Engineer: The surface our binder covers belongs to an HTH arsR-type domain-containing protein from Pseudomonadota. It is mostly helical, with exposed aromatic and aliphatic side chains and charged residues among them. The binder is a 92-residue minibinder. Here are the two chains.

Target sequence: MAKYDSKLDLLFSALSDPTRREILTRLSFGAASITELAEQHDMALPSFLKHLNKLEQAGLIHSEKNGRIRTCALAPDAFTPMQNWLSEQRAIWEQRLNQFDRYALELKRKRENETGSKN

Starting binder: MKKKKKKKKKNKSFFDILIDWFEDFVEYLYDGLKERKKILKDLGGDDDEFKKMFKKLKKALNVLEKMFKKMREDGDVKGPQKDLKKYHKIIS

Analyst: On the target, the greasy part runs from L8, L11 and F12 through F79 and W85 to W93, F100 and Y103, with charges such as R21, R90, D101 and R111 alongside. The binder lays three helices over it. Bear in mind that the structures and the binding verdicts alike come from computation; nothing here has been measured.

Engineer: The first step is F15P/W21Y, both in the binder's helix 1. F15 packs against the target's L15 and R21, and W21 against Q83 and L86. Would the binder hold the target more firmly?

Analyst: Yes, more firmly, by the prediction, so both substitutions enter the baseline. P15 now rests on R21 and L24, while Y21 keeps only L86. Elsewhere, the binder's F22 and F68 reach F12, but N11 loses F29. The contacts don't clearly explain the gain; at most, they suggest that neither large aromatic ring is essential here.

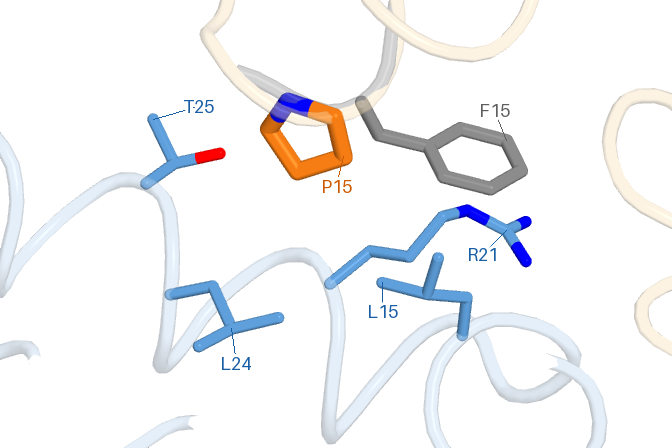
Close-up of F15P, with the old side chain gray, the new one orange and target residues L15, R21, L24 and T25 blue. Each close-up shows one of several predicted models, with close polar atoms joined by dashes; a bond that most other predictions lack is treated as absent in the text.

Engineer: Next is F50L/V77W/Q81L. F50, in helix 2, packs on F100 and Y103. V77, in the loop before helix 3, only grazes S13 and S16, and Q81, in helix 3, lies against D9. Tell me plainly, does this help or harm binding?

Analyst: It helps, according to the model, and all three are carried forward. The pose shifts. L50 keeps F100 and Y103 and adds A104, W77 covers F12, L15 and R21, and L81 touches D9, F12 and S13. A likely reason is the extra nonpolar surface that W77 and L81 set against F12, though the three substitutions can't be separated.

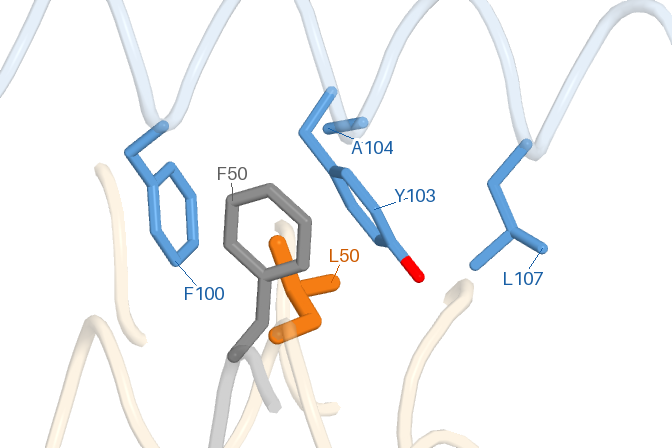
Close-up of F50L, with the old binder laid onto the new pose and target residues F100, Y103, A104 and L107 drawn.

Engineer: Then W77H/K78G. W77 is the loop residue covering F12, L15 and R21; K78, just after it, scarcely meets S16. Is this variant a gain or a loss for binding, in your view?

Analyst: Seemingly a loss, on the computed ranking, so the baseline keeps W77 and K78. Neither H77 nor G78 holds a lasting contact with the target. The binder's F14 also loses L11, L24 and its backbone hydrogen bond to S28. Histidine is smaller and more polar than tryptophan, which probably suits this greasy patch less, but the glycine may contribute too.

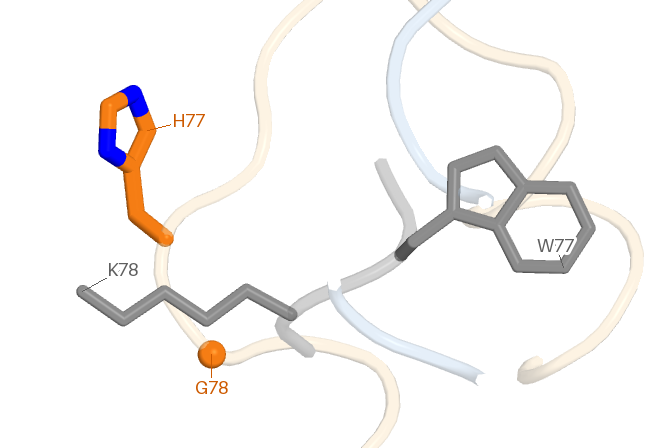
Close-up of W77H and K78G, with the old binder laid onto the new pose; no target residue is close enough to be drawn.

Engineer: The following step is N11K/Y87A. N11, in the loop ahead of helix 1, just brushes F29. Y87, in helix 3, packs on W85 and Q89 and hydrogen-bonds to Q89 and W93. In what direction, if any, would this move binding?

Analyst: No clear direction; the prediction stays about where it was, and the baseline is unchanged. K11 packs properly on F29, while A87 loses every steady contact. Nearby, L84 gains F12 and I91 gains I92. Those new contacts may offset the lost tyrosine, but the pair doesn't show what either substitution does alone.

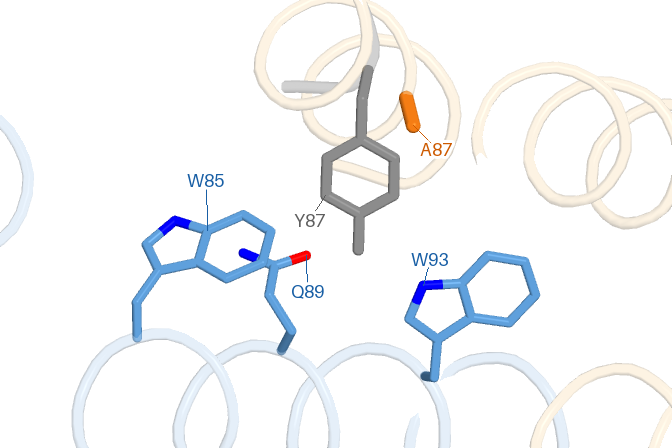
Close-up of Y87A, with target residues W85, Q89 and W93 drawn.

Engineer: Now P15A/R36I/L50F. In helix 1, P15 touches L15, and R36 packs on L97 and F100 with a salt bridge to D101. L50, in helix 2, meets F100, Y103 and A104. Would the binder hold on more firmly with these?

Analyst: About as firmly as before, by the model's estimate, so the baseline stands. A15 scarcely meets R21. I36 keeps L97 and F100 but gives up the salt bridge, and F50 trades A104 for Q99. Isoleucine's retained nonpolar packing may soften the loss of charge pairing, though the other two changes could also be compensating.

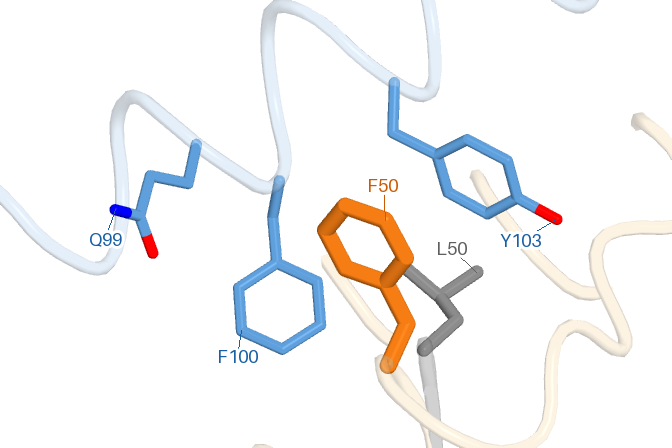
Close-up of L50F, with the old binder laid onto the new pose and target residues Q99, F100 and Y103 drawn.

Engineer: What about L18I/L40I/K85V? L18, in helix 1, sits on L11, F79 and M82. L40, near that helix's end, barely reaches F100, and K85, in helix 3, has no steady target contact. Does the set help or harm?

Analyst: Neither, really, as far as the prediction can tell; the baseline remains. I18 keeps F79 and M82 but drops L11, I40 now packs on F100, and V85 still touches nothing steadily. Leucine and isoleucine are similar in size and greasiness, which fits the flat result.

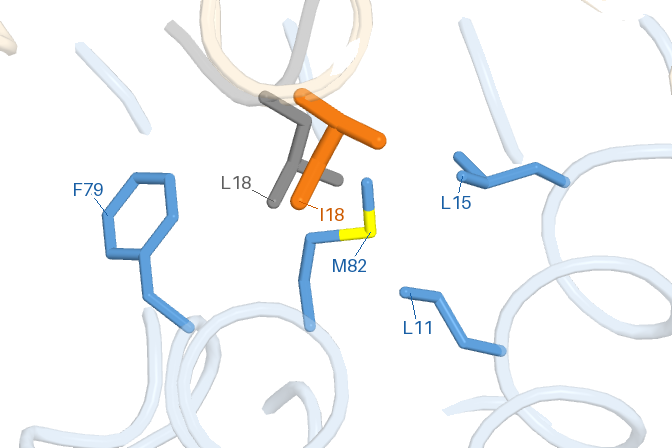
Close-up of L18I, with target residues L11, L15, F79 and M82 drawn.

Engineer: The next set is L18Y/R36E/A60E. L18 has the contacts just described, R36 has its salt bridge to D101 along with L97 and F100, and A60, in helix 2, packs on W93. Gain or loss?

Analyst: Seemingly a heavy loss, with predicted binding far worse; none of the three is kept. Y18 holds F79 and M82 but not L11. E60 even gains a salt bridge with R96. E36, however, brings a negative charge close to the target's negative D101. That repulsion is a plausible contributor, though the trio doesn't isolate it.

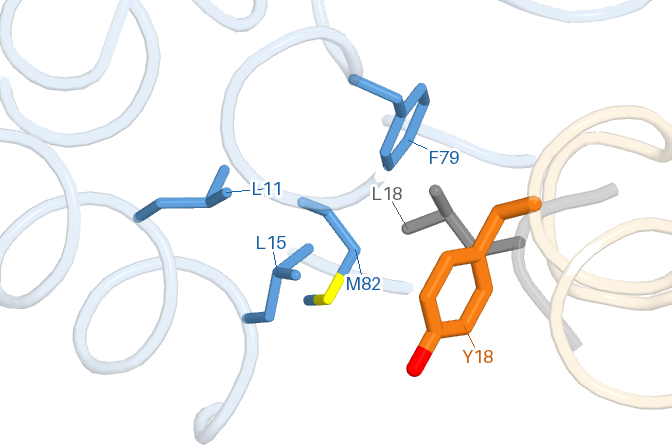
Close-up of L18Y, with target residues L11, L15, F79 and M82 drawn.

Engineer: D42N/L57P/L84I comes next. D42, late in helix 1, barely meets R111. L57, within helix 2, packs on W93 and R96, and L84, in helix 3, on L8 and W85. Which way would binding move?

Analyst: Downward, in the prediction, so the baseline holds. N42 gains a backbone hydrogen bond to R111, P57 keeps W93 but loses R96, and I84 swaps L8 for F12. Proline tends to disrupt a helix when placed inside one, so P57 is a reasonable suspect, but no more than that.

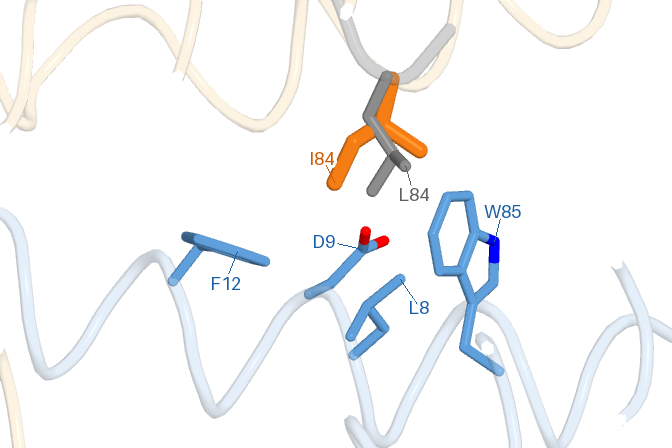
Close-up of L84I, with target residues L8, D9, F12 and W85 drawn.

Engineer: Position 57 returns in L57M/L81K. L57 still packs on W93 and R96, and L81 on D9, F12 and S13. Would this pair grip the target more firmly?

Analyst: No, less firmly, by the prediction; both leucines stay. M57 actually touches more, adding L97 and F100 to W93 and R96. K81 keeps only a backbone hydrogen bond to D9. Swapping a greasy side chain for a charged one beside F12 probably costs something, though M57 can't be cleared.

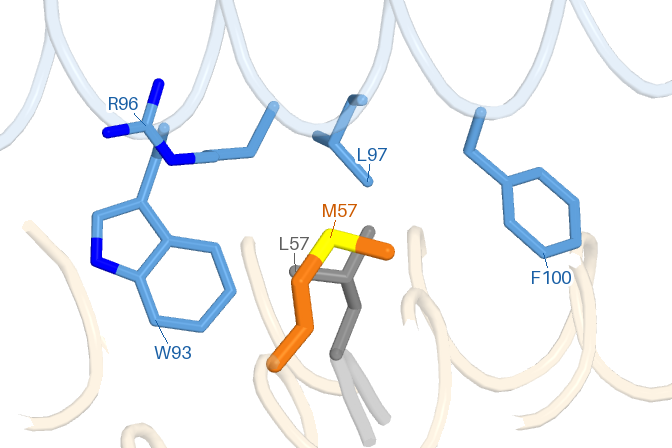
Close-up of L57M, with target residues W93, R96, L97 and F100 drawn.

Engineer: Then P80A/H88A, both in helix 3. P80 packs on F12; H88 packs on W85 and hydrogen-bonds to it. Help or harm?

Analyst: Neither to any clear degree, the model suggests, so the baseline is unaltered. A80 still packs on F12, whereas A88 has no steady contact. Y87 picks up packing on W93, which may make up for some of what H88 gave.

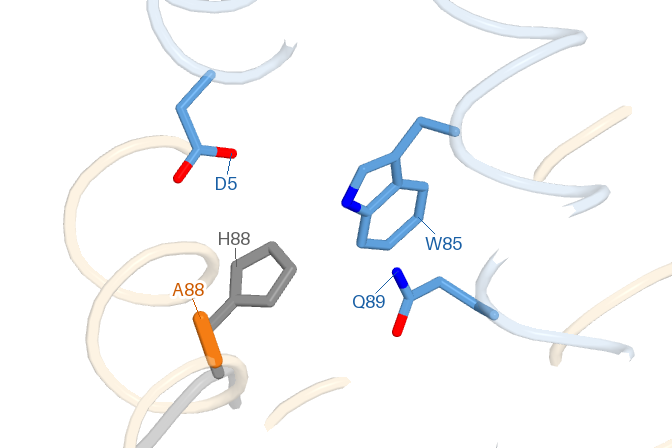
Close-up of H88A, with target residues D5, W85 and Q89 drawn.

Engineer: F14R/I91V is next. F14, at the start of helix 1, packs on L11, L24, L60, L74, A78 and F79, and its backbone hydrogen-bonds to S28. I91, near the end of helix 3, packs on W93, with a backbone hydrogen bond to R96. Is that variant a gain or a loss?

Analyst: Seemingly a loss, again as a prediction, and the baseline keeps F14 and I91. R14 touches only S28. V91 keeps its backbone bond but loses W93. A charged arginine is poorly matched to the nonpolar pocket that F14 fills, which is probably much of the problem.

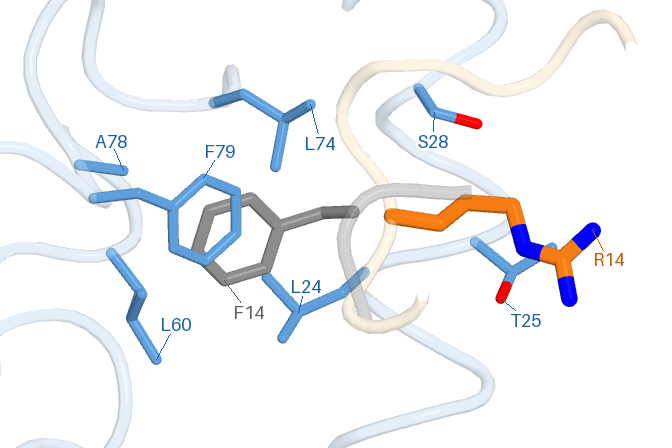
Close-up of F14R, with target residues L24, T25, S28, L60, L74, A78 and F79 drawn.

Engineer: A milder change at that position appears in F14Y/A60S/I91R. F14 and I91 have the contacts you just weighed, and A60 packs on W93. In what direction would binding go?

Analyst: Downward, as predicted, and the baseline stays put. Y14 keeps much of the pocket, gains L15 and hydrogen-bonds to the backbone of A78, but loses L11 and L74. S60 hardly meets W93, and R91 exchanges W93 for I92 and a hydrogen bond to Q89. Tyrosine's added polar group may suit the pocket less well, but the weaker packing on W93 could matter just as much.

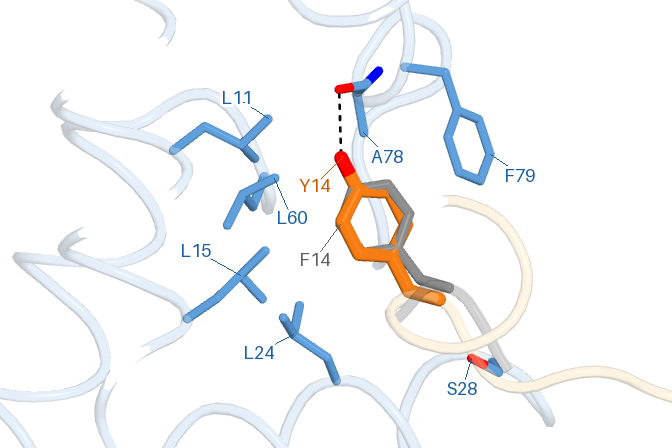
Close-up of F14Y, with target residues L11, L15, L24, S28, L60, A78 and F79 drawn.

Engineer: N11K comes back, now as N11K/L29V. N11 only brushes F29, and L29, in the middle of helix 1, packs on W93. Would the binder hold more firmly?

Analyst: Yes, more firmly, in the model's view, and both join the baseline. K11 packs on F29, and V29 stays on W93. F25 also gains W93, and the binder's D46 forms a salt bridge with R111, while M67 loses F12. Lysine's long chain plausibly covers F29 better than asparagine does, but N11K made no clear difference alongside Y87A, so the gain belongs to the pair.

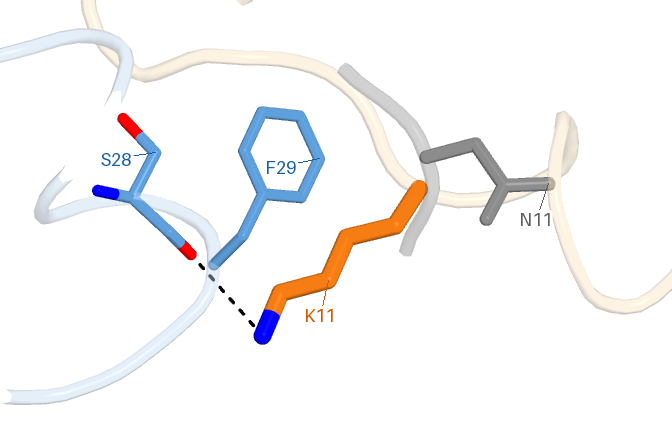
Close-up of N11K, with target residues S28 and F29 drawn.

Engineer: Next, Y28W/S92Q. Y28, in helix 1, packs on R90, and S92, at the binder's C-terminal end, barely meets R96. Helpful or harmful?

Analyst: Neither, on the predicted ranking; the baseline keeps Y28 and S92. W28 touches R90, W93 and E94, and Q92 is as marginal as S92 was. The wider contact of tryptophan brings no clear benefit, and the contacts don't say why.

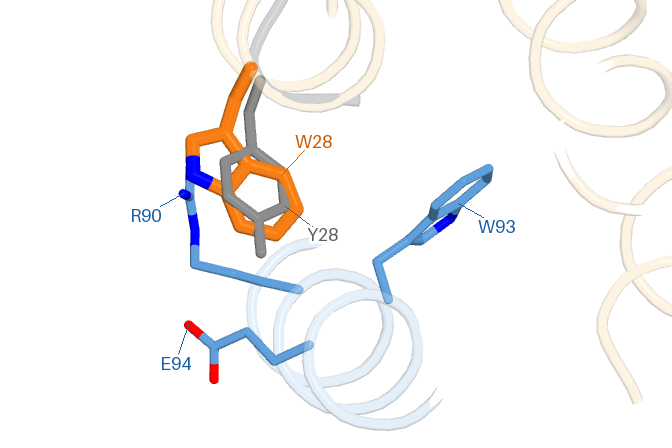
Close-up of Y28W, with target residues R90, W93 and E94 drawn.

Engineer: L43V/H88A follows. L43, late in helix 1, packs on A104 and K108, with a backbone hydrogen bond to R111. H88 has its packing and hydrogen bond on W85. A gain or a loss?

Analyst: Seemingly neither; the computed result is a wash, and the baseline stands. V43 exchanges A104 for L107 and keeps K108 and the backbone bond. A88 barely touches K3. Valine is still nonpolar, which probably explains why position 43 copes.

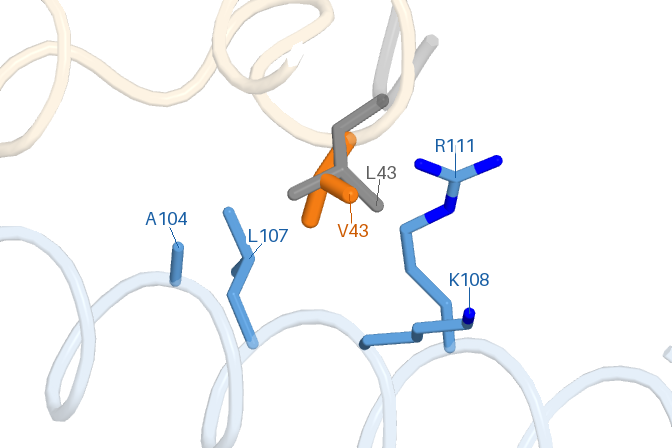
Close-up of L43V, with target residues A104, L107, K108 and R111 drawn.

Engineer: And E49K/F54Y, both in helix 2? E49 packs on Y103 and F54 on F100. Which way does binding move?

Analyst: Neither way to speak of, in the prediction, so the baseline is retained. K49 still packs on Y103, while Y54 only skims F100. Keeping the Y103 contact despite the reversed charge suggests that E49's charge matters little here.

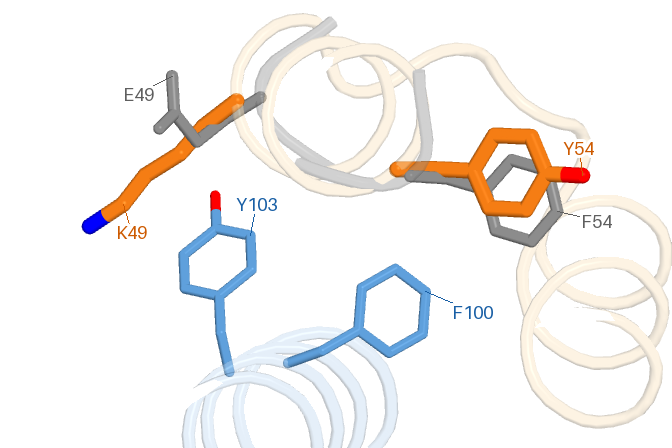
Close-up of E49K and F54Y, with target residues F100 and Y103 drawn.

Engineer: So which design stands at the end?

Analyst: The one set by N11K/L29V, which also carries F15P, W21Y, F50L, V77W and Q81L. It is predicted to bind far better than the start, with a confidently modelled interface.

Final binder: MKKKKKKKKKKKSFPDILIDYFEDFVEYVYDGLKERKKILKDLGGDDDELKKMFKKLKKALNVLEKMFKKMREDGDWKGPLKDLKKYHKIIS

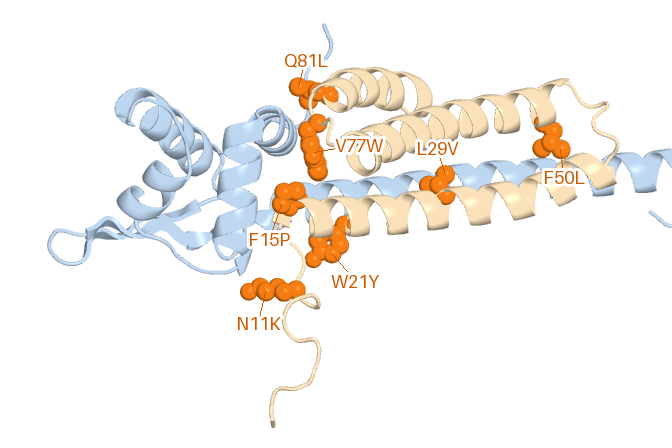
The whole final complex, with the target pale blue, the binder pale orange and the side chains that differ from the start shown as orange spheres.

Engineer: What does this target want from a binder?

Analyst: The predictions favor greasy side chains over its aromatic and aliphatic surface. F14 fills the pocket lined by L11, L24, L60, L74, A78 and F79; arginine and tyrosine there both came in losing sets. W77 and L81 cover F12, and the sets that put histidine at 77 or lysine at 81 fell back. L57, A60 and I91 meet W93, and every set that altered them lost ground, though never alone.

Other positions look more forgiving. L50 can apparently be phenylalanine, L18 isoleucine and L43 valine, so long as the side chain stays nonpolar. Alanine at 87 or 88 made no clear difference in the sets tried. K11 over F29 and V29 against W93 are favored as a pair.

As for charge, R36 suits D101. Isoleucine was tolerated there, but glutamate came with the steepest predicted fall, so an acid facing D101 is best avoided. So are polar or charged residues in the F14 pocket or against F12, and proline inside helix 2. Since substitutions were always tested in company, treat each of these as a lean, not a rule.